A nanobody against translation initiation factor 2

An arginine on a helix stands out from an otherwise largely acidic site on the target, translation initiation factor 2 from Bacillota, represented here by what may be a single domain. Mutations in a nanobody directed at this site were tried one design after another, each on the best design so far. All structures and binding outcomes described here were computed, and none was measured.

Target sequence: MATTIYESVKNSLIALFRGRWPAFDVFCEDIDKTQEGGRTELEDYIYLDIIPAGNRTVGSGHVDRSILVDAAVHTKGESSGEYLKMAQELDGLLRPVFRFTDQGEARAVTVPDLSFKTVDKLLHCSFTLSFRDSIGEPEAPPFMEELETAVKTNERA

Starting nanobody: QVQLAESGGGLVQAGGSLRLSCAASGRGVRADTLGWFRQAPGKERDFVAGIDVSDGTTYYADSVKGRFTITRDNYKNTLYLQMDSLKPEDTAVYYCKGLYMNLRTGRFFRVWGQGTLVTVSS

This is the structural model for those sequences.
């Protein structure tokens, strides 16, 4: 089964963050703290939440897609200074254009702004990816020629 | 559960080489990312090298690029760190780390090894 557009965005964000912060764990699923020897707040990580927010048909074979992304960042020190530095780095990494690969095709999406807030010692970076996507046009009906021929034949009768 | 066991540490002269191994044991899991970290006396634990298991992409700290090589033997479930051109500042306890998914629950968990000491003398 082909990778969905949402998985393509997810995988590209993971790769982008791992490339810049290779010491960080980057994940989109719940972590099982009962199998870890230390506290999670003592580790560097980025938790990604990817939310499909809209798919609006806009004409022949096209759709406007909207994807909400929240990246929750934790550093070992939980310091506001480190979070301010990371906010600047995230701005340079994600803006003005986020690039990803879908079905082997390179895509580019303008990211007009990022929203930052610190909640419970986590830096949240939120943004929306909005872009127009092609879904192809319907194929012509296969029996149109056969039907017309059959109608003409019956009229003679 | 997953257990990680490092080996290959020891005393080596500057300019020398060592190869660290990290044997993983455990069933019902999928490795997501694997890596090496190190901790010098009085310092925080620092990233050394990592590998994304899904596509084989490797990552290195700037201080070790060109000198260290991370590899994985998928057949043996063993992670390696080849350390060449060693310097006294590479002296540290080296830790193997893995991020795994439990295949039954779909949840991630982290595993650390116990560490192996590398001492690089002048």
């Amino acid at each position: 089964m082909a990778t969905t557009i949402y998985e393509s965005v997810k995988n590209s964000l993971i790769a982008l963050f791992r490339g810049r912060w290779p010491a960080f764990d980057v994940f989109c699923e719940d972590i099982d703290k009962t199998q870890e020897g230390g506290r999670t707040e003592l580790e560097d990580y980025i938790y990604l939440d990817i939310i499909p927010a809209g798919n609006r048909t806009v004409g022949s074979g096209h759709v406007d897609r909207s994807i909400l992304v929240d990246a929750a960042v934790h550093t070992k020190g939980e310091s506001s200074g480190e979070y301010l530095k990371m906010a600047q780095e995230l701005d340079g990494l994600l803006r003005p254009v986020f690039r990803f690969t879908d079905q082997g095709e390179a895509r580019a999406v303008t990211v007009p702004d990022l929203s930052f807030k610190t909640v419970d010692k986590l830096l949240h970076c939120s943004f929306t990816l909005s872009f127009r996507d092609s879904i192809g046009e319907p194929e012509a009906p296969p029996f149109m020629e056969e039907l017309e021929t059959a109608v003409k034949t019956n009229e003679r009768a | 559960q997953v257990q990680l066991a490092e080996s290959g540490g020891g005393l080596v002269q500057a300019g020398g080489s060592l190869r660290l191994s990290c044997a993983a044991s455990g069933r019902g899991v999928r490795a997501d990312t694997l890596g090496w970290f190190r901790q010098a006396p009085g310092k925080e634990r620092d990233f050394v090298a990592g590998i994304d298991v899904s596509d084989g992409t490797t990552y290195y700290a700037d201080s070790v690029k060109g000198r260290f090589t991370i590899t994985r033997d998928n057949y043996k479930n063993t992670l390696y760190l080849q350390m060449d051109s060693l310097k006294p500042e590479d002296t540290a306890v080296y830790y193997c780390k893995g991020l795994y998914m439990n295949l039954r629950t779909g949840r991630f968990f982290r595993v650390w090894g116990q560490g192996t000491l590398v001492t690089v003398s002048s």

Numbering runs sequentially along each chain and follows no antibody scheme. In the starting model that arginine, target R18, formed salt bridges with binder D32 in CDR1 and D52 in CDR2. The binder's framework residues F37 and F47 covered the target loop at P22 and A23. CDR3 ran alongside target residues 29 to 32, and its K97 and R110 paired with D25 on a target strand. Both chains have an aspartate at position 32.

1. Y59→Q, in CDR2, was predicted to be deleterious. The tyrosine had lain across target R18, G19 and P22, where the helix gives way to a loop, whereas glutamine reached only P22. A glycine leaves the helix backbone exposed, and a flat ring probably covered that surface better than a flexible amide could.

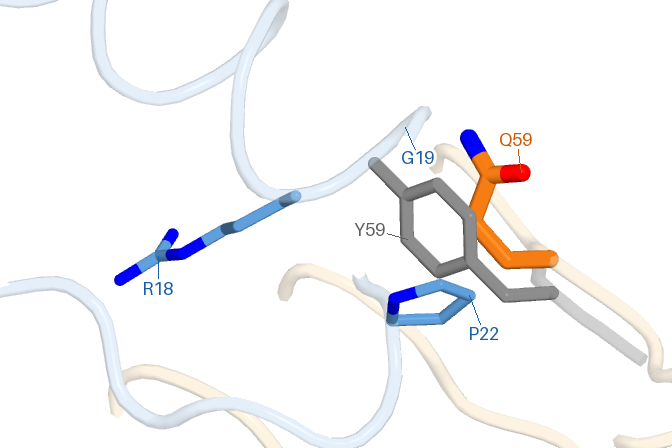
Y59→Q beside target R18, G19 and P22, with the old side chain in gray, the new one in orange and target residues in blue. The close-ups each come from a single predicted structure, whose polar contacts are dashed; the text goes by what most predictions agree on, which may be fewer bonds.

2. Y59→L was predicted to be strongly deleterious. The nanobody could no longer be placed reliably on the target, so there were no new contacts to set against the tyrosine's. Hydrophobicity alone was apparently insufficient here, perhaps because a branched leucine lacks the reach and flat face of the ring.

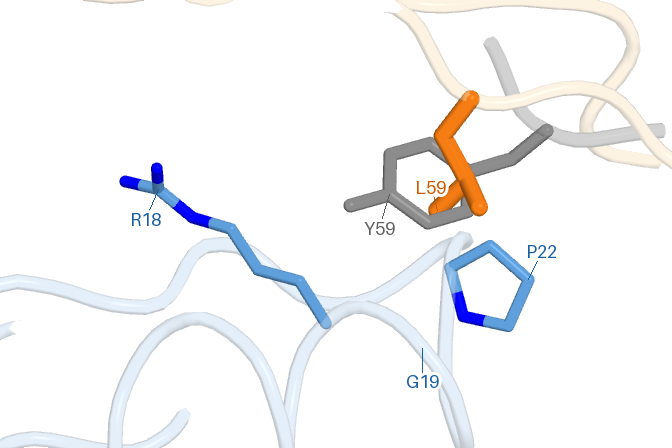
Y59→L with target R18, G19 and P22.

3. For F108→R, in CDR3, the prediction was strongly deleterious. The phenylalanine had rested against target F27, E29 and I31 while its backbone hydrogen-bonded to the backbone of target D30 and D32. Arginine might seem a natural partner for so acidic a loop, but it yielded no trustworthy complex. The position seemed to need ring packing more than an opposite charge.

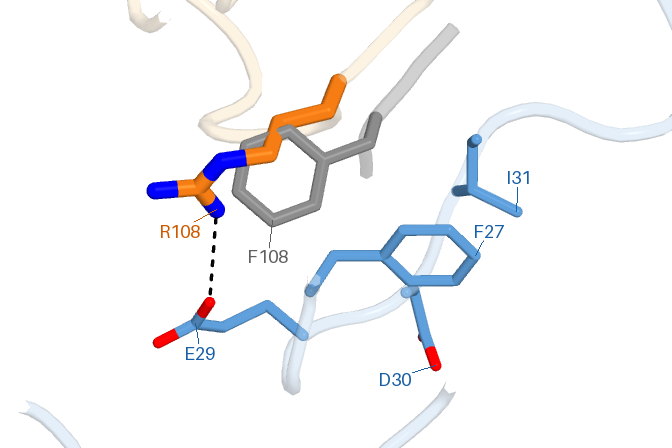
F108→R with target F27, E29, D30 and I31.

4. Combining D52→P + F108→G gave a strongly deleterious prediction. One mutation removed a carboxylate that had paired with target R18, the other removed the ring beside target F27 and I31, and the model found no dependable binding mode. Proline restricts a backbone and glycine loosens it, so either CDR might also have changed shape. The blame could not be divided between them.

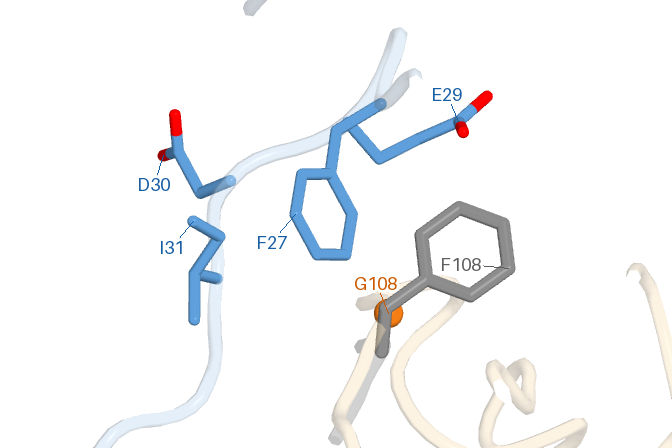
F108→G with target F27, E29, D30 and I31.

5. D52→S + R110→I was predicted to be deleterious. Serine kept a hydrogen bond to target R18 in place of the salt bridge, and binder T33 added a hydrogen bond to the same arginine. In CDR3, isoleucine still touched target D25 and I31 but lost the charge pairing with D25 and the contact with E43. Weaker electrostatic complementarity was a plausible cause, though neither mutation was tested alone.

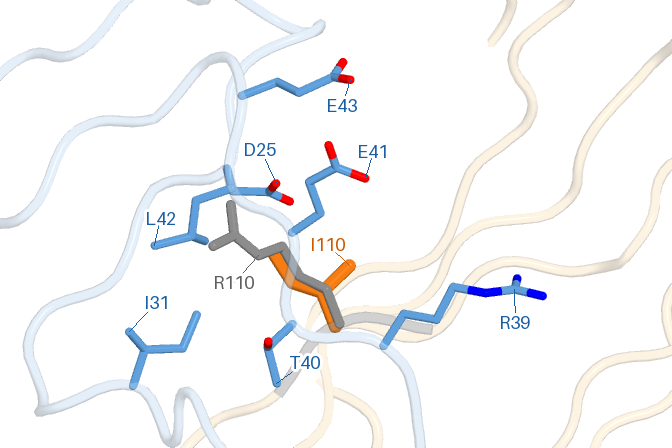
R110→I with target D25, I31 and the stretch from R39 to E43.

6. R107→Y, in CDR3, was predicted to be neutral. The arginine had donated a hydrogen bond to the backbone of target I31 and leaned on target D32. Tyrosine gave up that bond and lay against target D30 and D32. Either the new packing compensated or the bond had been worth little, and the mutation was not retained.

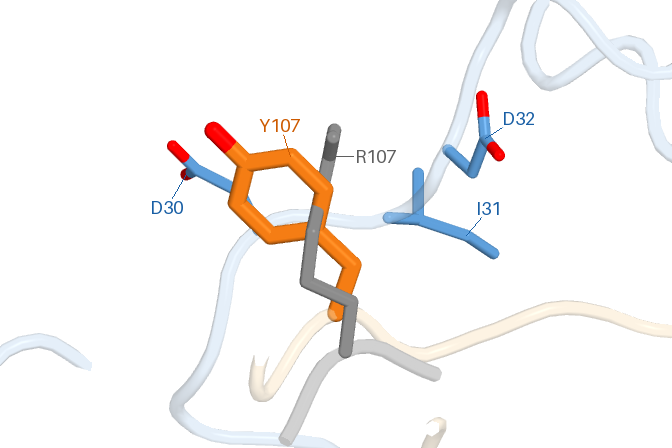
R107→Y with target D30, I31 and D32.

7. The prediction for F109→Y was also neutral. Both rings packed against Q35 on a target helix, and the added hydroxyl found no new partner. This CDR3 position appeared to have room for a polar tip without gaining from it, so phenylalanine stayed.

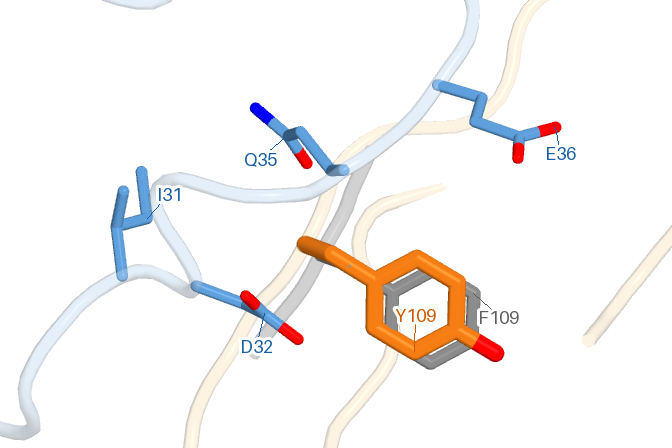
F109→Y with target I31, D32, Q35 and E36.

8. R110→G was predicted to be strongly deleterious. The arginine had packed against target D25, I31 and E43 and formed a salt bridge with D25, but with glycine the placement of the nanobody became uncertain. Removing the whole side chain probably cost both packing and conformational order in CDR3. The starting nanobody remained the best design so far.

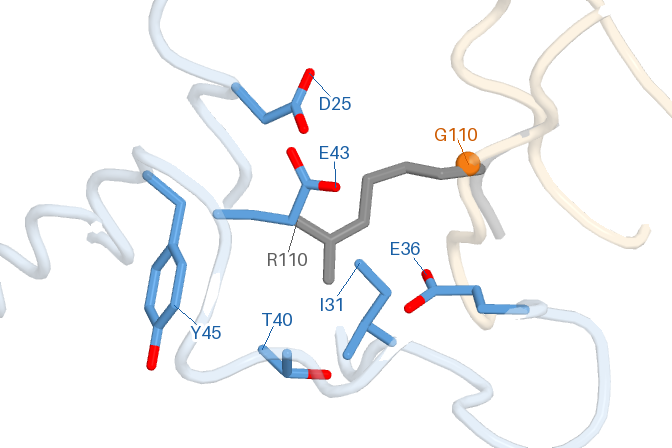
R110→G, laid onto the earlier design's pose, with target D25, I31, E36, T40, E43 and Y45.

9. Together, R107→K + F108→Y were predicted to be beneficial, and both were carried forward in the new best design so far. Lysine lay against target D30 and D32, without the arginine's hydrogen bond to the I31 backbone. Tyrosine preserved the phenylalanine's packing on target F27, E29 and I31 and its backbone pairing with target D30 and D32. Elsewhere, binder Q1 gained a hydrogen bond to target Q35. An amine and a more polar ring may suit this acidic loop, but the contacts changed too little to explain the gain, and neither mutation could be credited alone.

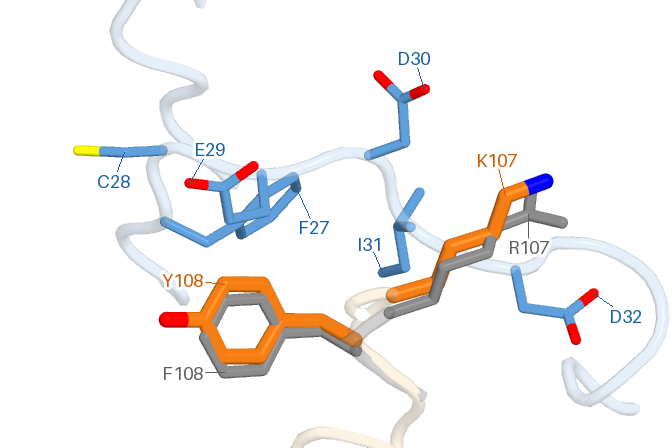
R107→K + F108→Y with target residues F27 through D32.

10. M101→L + K107→P, both in CDR3, came out as deleterious in the prediction. The methionine had only grazed target E29, and leucine made no consistent contact. Proline stayed against target D32 but lost D30. It also removed a positive charge and constrained the chain just before the backbone pairing at binder position 108, which made it a reasonable suspect, although this pair could not establish that.

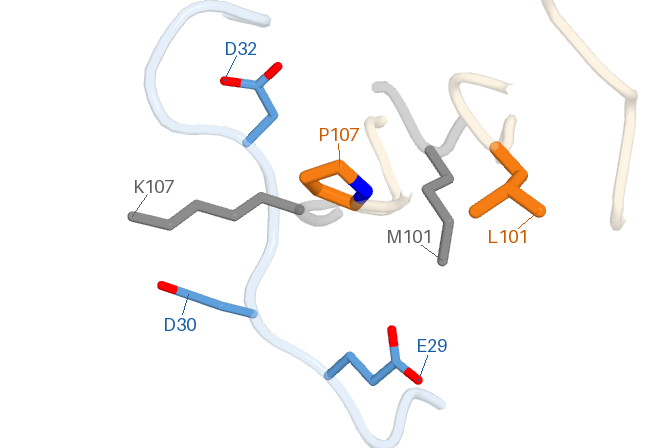
M101→L + K107→P with target E29, D30 and D32.

11. In CDR1, T33→I was predicted to be deleterious. Both side chains packed against target R18, and the only loss was the hydrogen bond between binder Q1 and target Q35, so the local contacts did not explain the result. A small polar residue may simply be a better neighbour for a charged arginine than a bulkier hydrocarbon is.

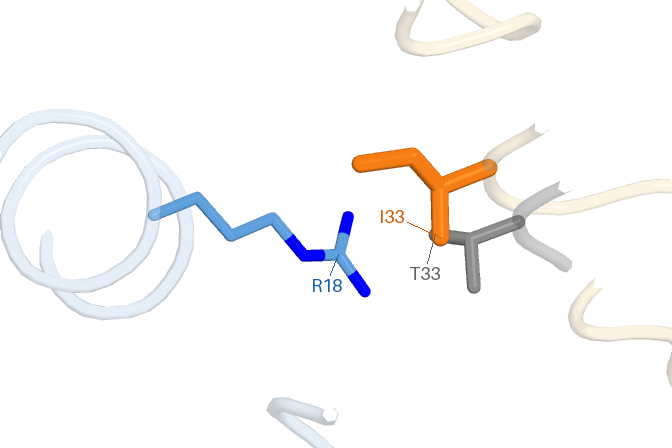
T33→I with target R18.

12. K107→L + Y108→H was predicted to be neutral and was not kept. Leucine took over the lysine's contacts with target D30 and D32, and histidine reproduced both the packing and the backbone hydrogen bonds of the tyrosine. Binder Q1 lost its bond to target Q35 and binder D32 its salt bridge to target R18, at no evident net cost. In this pairing at least, position 107 did not need a charge and position 108 accepted a smaller aromatic ring.

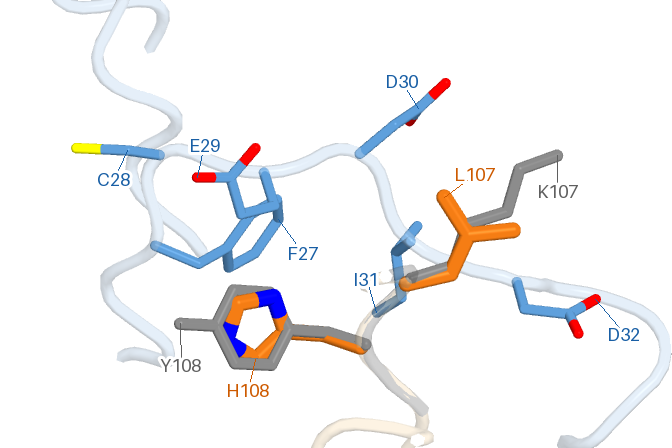
K107→L + Y108→H with target residues F27 through D32.

13. With R110→K, the predicted effect was deleterious. In the best design so far, the arginine formed salt bridges with target D25 and E36 and touched I31. Lysine turned instead to the backbone of target E41 and to L42. Binder K107 also lost contact with target D30, and binder Q1 and F109 with target Q35. Charge alone did not preserve the arrangement, possibly because an amine cannot span carboxylates as a broad guanidinium group can.

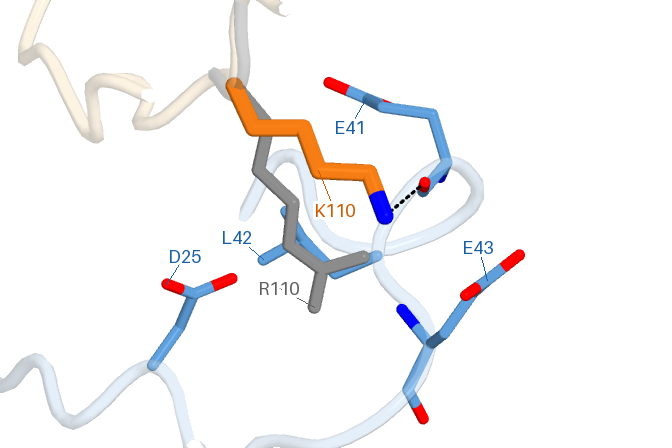
R110→K, with the old binder laid onto the new pose, beside target D25, E41, L42 and E43.

14. Y59→H + R110→V was predicted to be neutral. Histidine touched only P22 of the target patch that tyrosine had covered, valine exchanged the arginine's salt bridges for packing on target L42, and binder Q1 lost its bond to target Q35. The contacts did not account for so mild a result. Perhaps histidine retained some advantage of a ring while valine found a useful hydrophobic alternative. Neither was kept, but the pair showed that the salt bridges at 110 were not indispensable in the model.

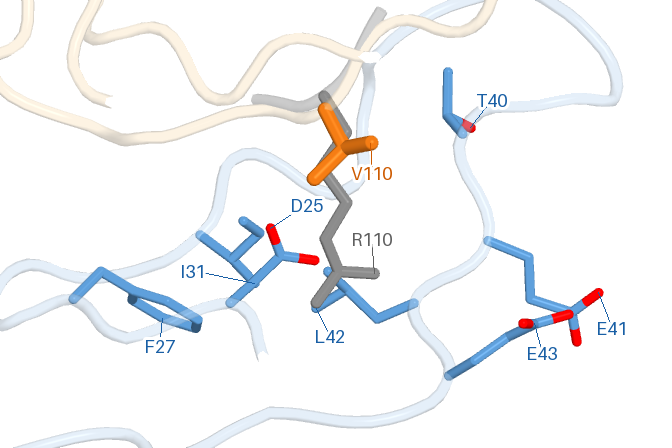
R110→V with target D25, F27, I31 and the stretch from T40 to E43.

15. The prediction for D52→I + F109→L was strongly deleterious. Isoleucine still touched target R18 but could not pair with its charge, and leucine contacted target D32 where phenylalanine had covered Q35. Binder Q1 also let go of target Q35. A new salt bridge from binder K97 and a hydrogen bond from binder W112, both to target E43, did not compensate. Placing a hydrocarbon against the arginine may have been costly, as may losing the ring at 109, but the effects were not separated.

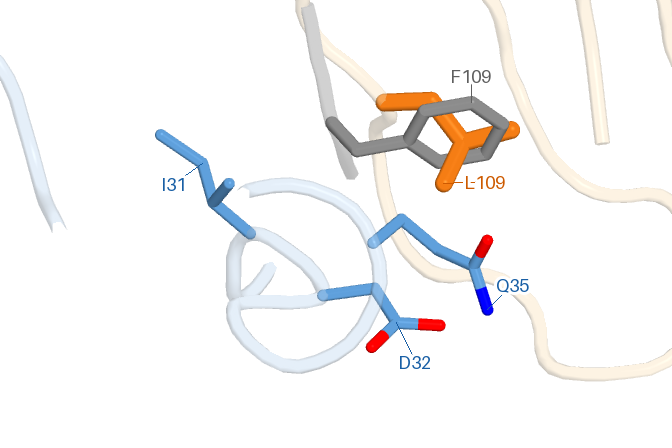
F109→L with target I31, D32 and Q35.

16. L99→G, in CDR3, was predicted to be beneficial and joined K107 and Y108 in the best design so far. The leucine had only brushed target D25 and V26, and glycine had no persistent contact of its own. Around it, binder K97 gained a salt bridge to target E43, binder M101 settled against target E29, and framework R45 made a backbone hydrogen bond with target K76. Binder Y108 and R110 gave up packing on target E29 and I31, respectively. The benefit was probably indirect, with less bulk or a freer backbone letting the nanobody seat itself better against the target strand.

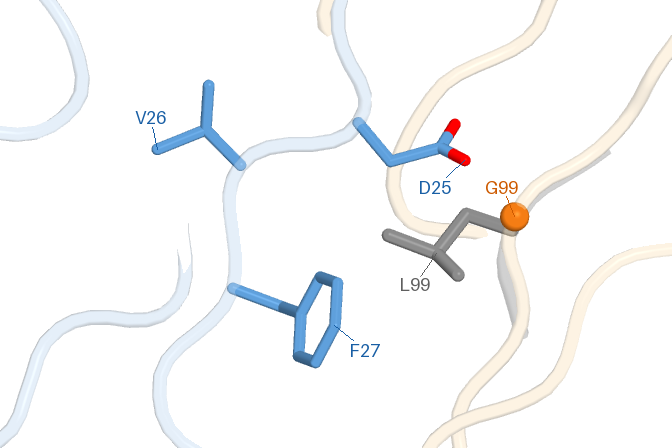
L99→G with target D25, V26 and F27.

17. On its own, K107→P was predicted to be strongly deleterious. The lysine had by now lain along target D30, I31 and D32, and with proline no convincing complex emerged. Since arginine, tyrosine and leucine had all been accommodated here in earlier designs, loss of charge was an unlikely explanation. More probably, proline distorted the backbone that its neighbour Y108 presented to the target.

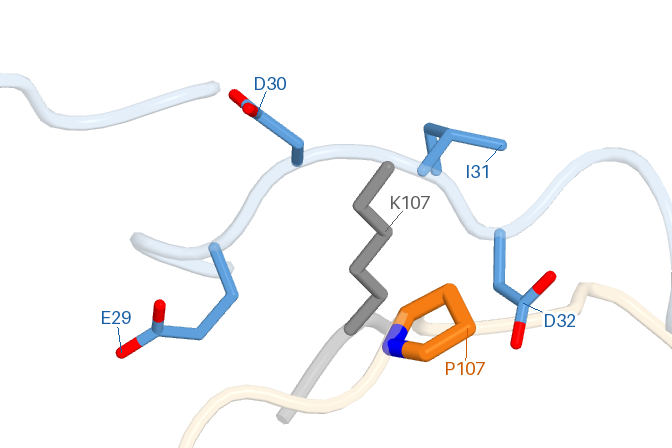
K107→P, laid onto the earlier design's pose, with target E29, D30, I31 and D32.

18. Y59→H + Y108→S was predicted to be strongly deleterious. Histidine again kept target P22 while losing R18 and G19. Serine retained the contact with target F27 and the backbone pairing with target D30 and D32, but binder D32 lost its salt bridge to target R18 and binder F109 its contact with target E36. The result fitted a preference for a ring at 108, although histidine at 59 had been tolerated only in a different combination and could have contributed.

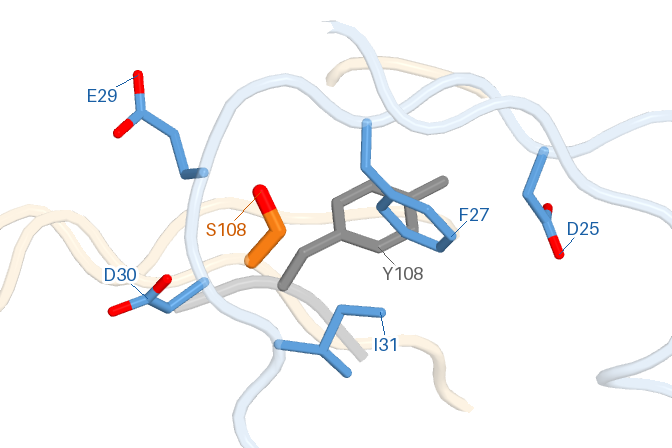
Y108→S with target D25, F27, E29, D30 and I31.

The best design overall was design 16, carrying L99→G + R107→K + F108→Y. It was predicted to be far better than the starting nanobody, with moderate confidence in the modelled interface.

Final nanobody: QVQLAESGGGLVQAGGSLRLSCAASGRGVRADTLGWFRQAPGKERDFVAGIDVSDGTTYYADSVKGRFTITRDNYKNTLYLQMDSLKPEDTAVYYCKGGYMNLRTGKYFRVWGQGTLVTVSS

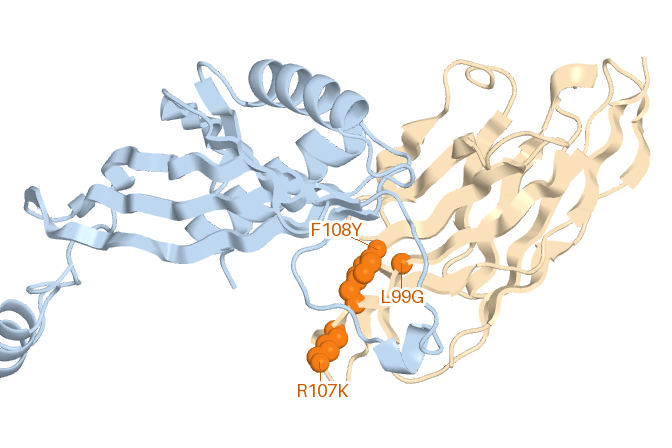
The final complex, with the target in pale blue, the binder in pale orange and the side chains that differ from the start as orange spheres.

The predictions favored a binder that answers both the basic and the acidic parts of this site. Around target R18, they favored aspartates at binder positions 32 and 52, threonine over isoleucine at 33, and a tyrosine at 59 extending across target G19 and P22. Framework F37 and F47 covered the adjoining target loop, while binder K97 paired with target D25 and E43 and binder W112 bonded to E43. These last four positions and binder 32 were never mutated, so their roles rested on contacts alone.

Along the acidic part, the predictions favored an aromatic residue at binder 108, lying against target F27 with its backbone paired to target D30 and D32. Position 107 accepted varied side chains, with lysine in the best combination, and 109 accepted phenylalanine or tyrosine against target Q35. Arginine at 110 bridged target D25 and E36, although valine was tolerated in one pairing, and glycine was preferred to leucine at 99. The predictions argued against proline at 107, glycine or lysine at 110, and glutamine or leucine at 59. Every design that removed the ring at 108 or the aspartate at 52 was also predicted to be deleterious, though the aspartate was only ever replaced alongside another mutation.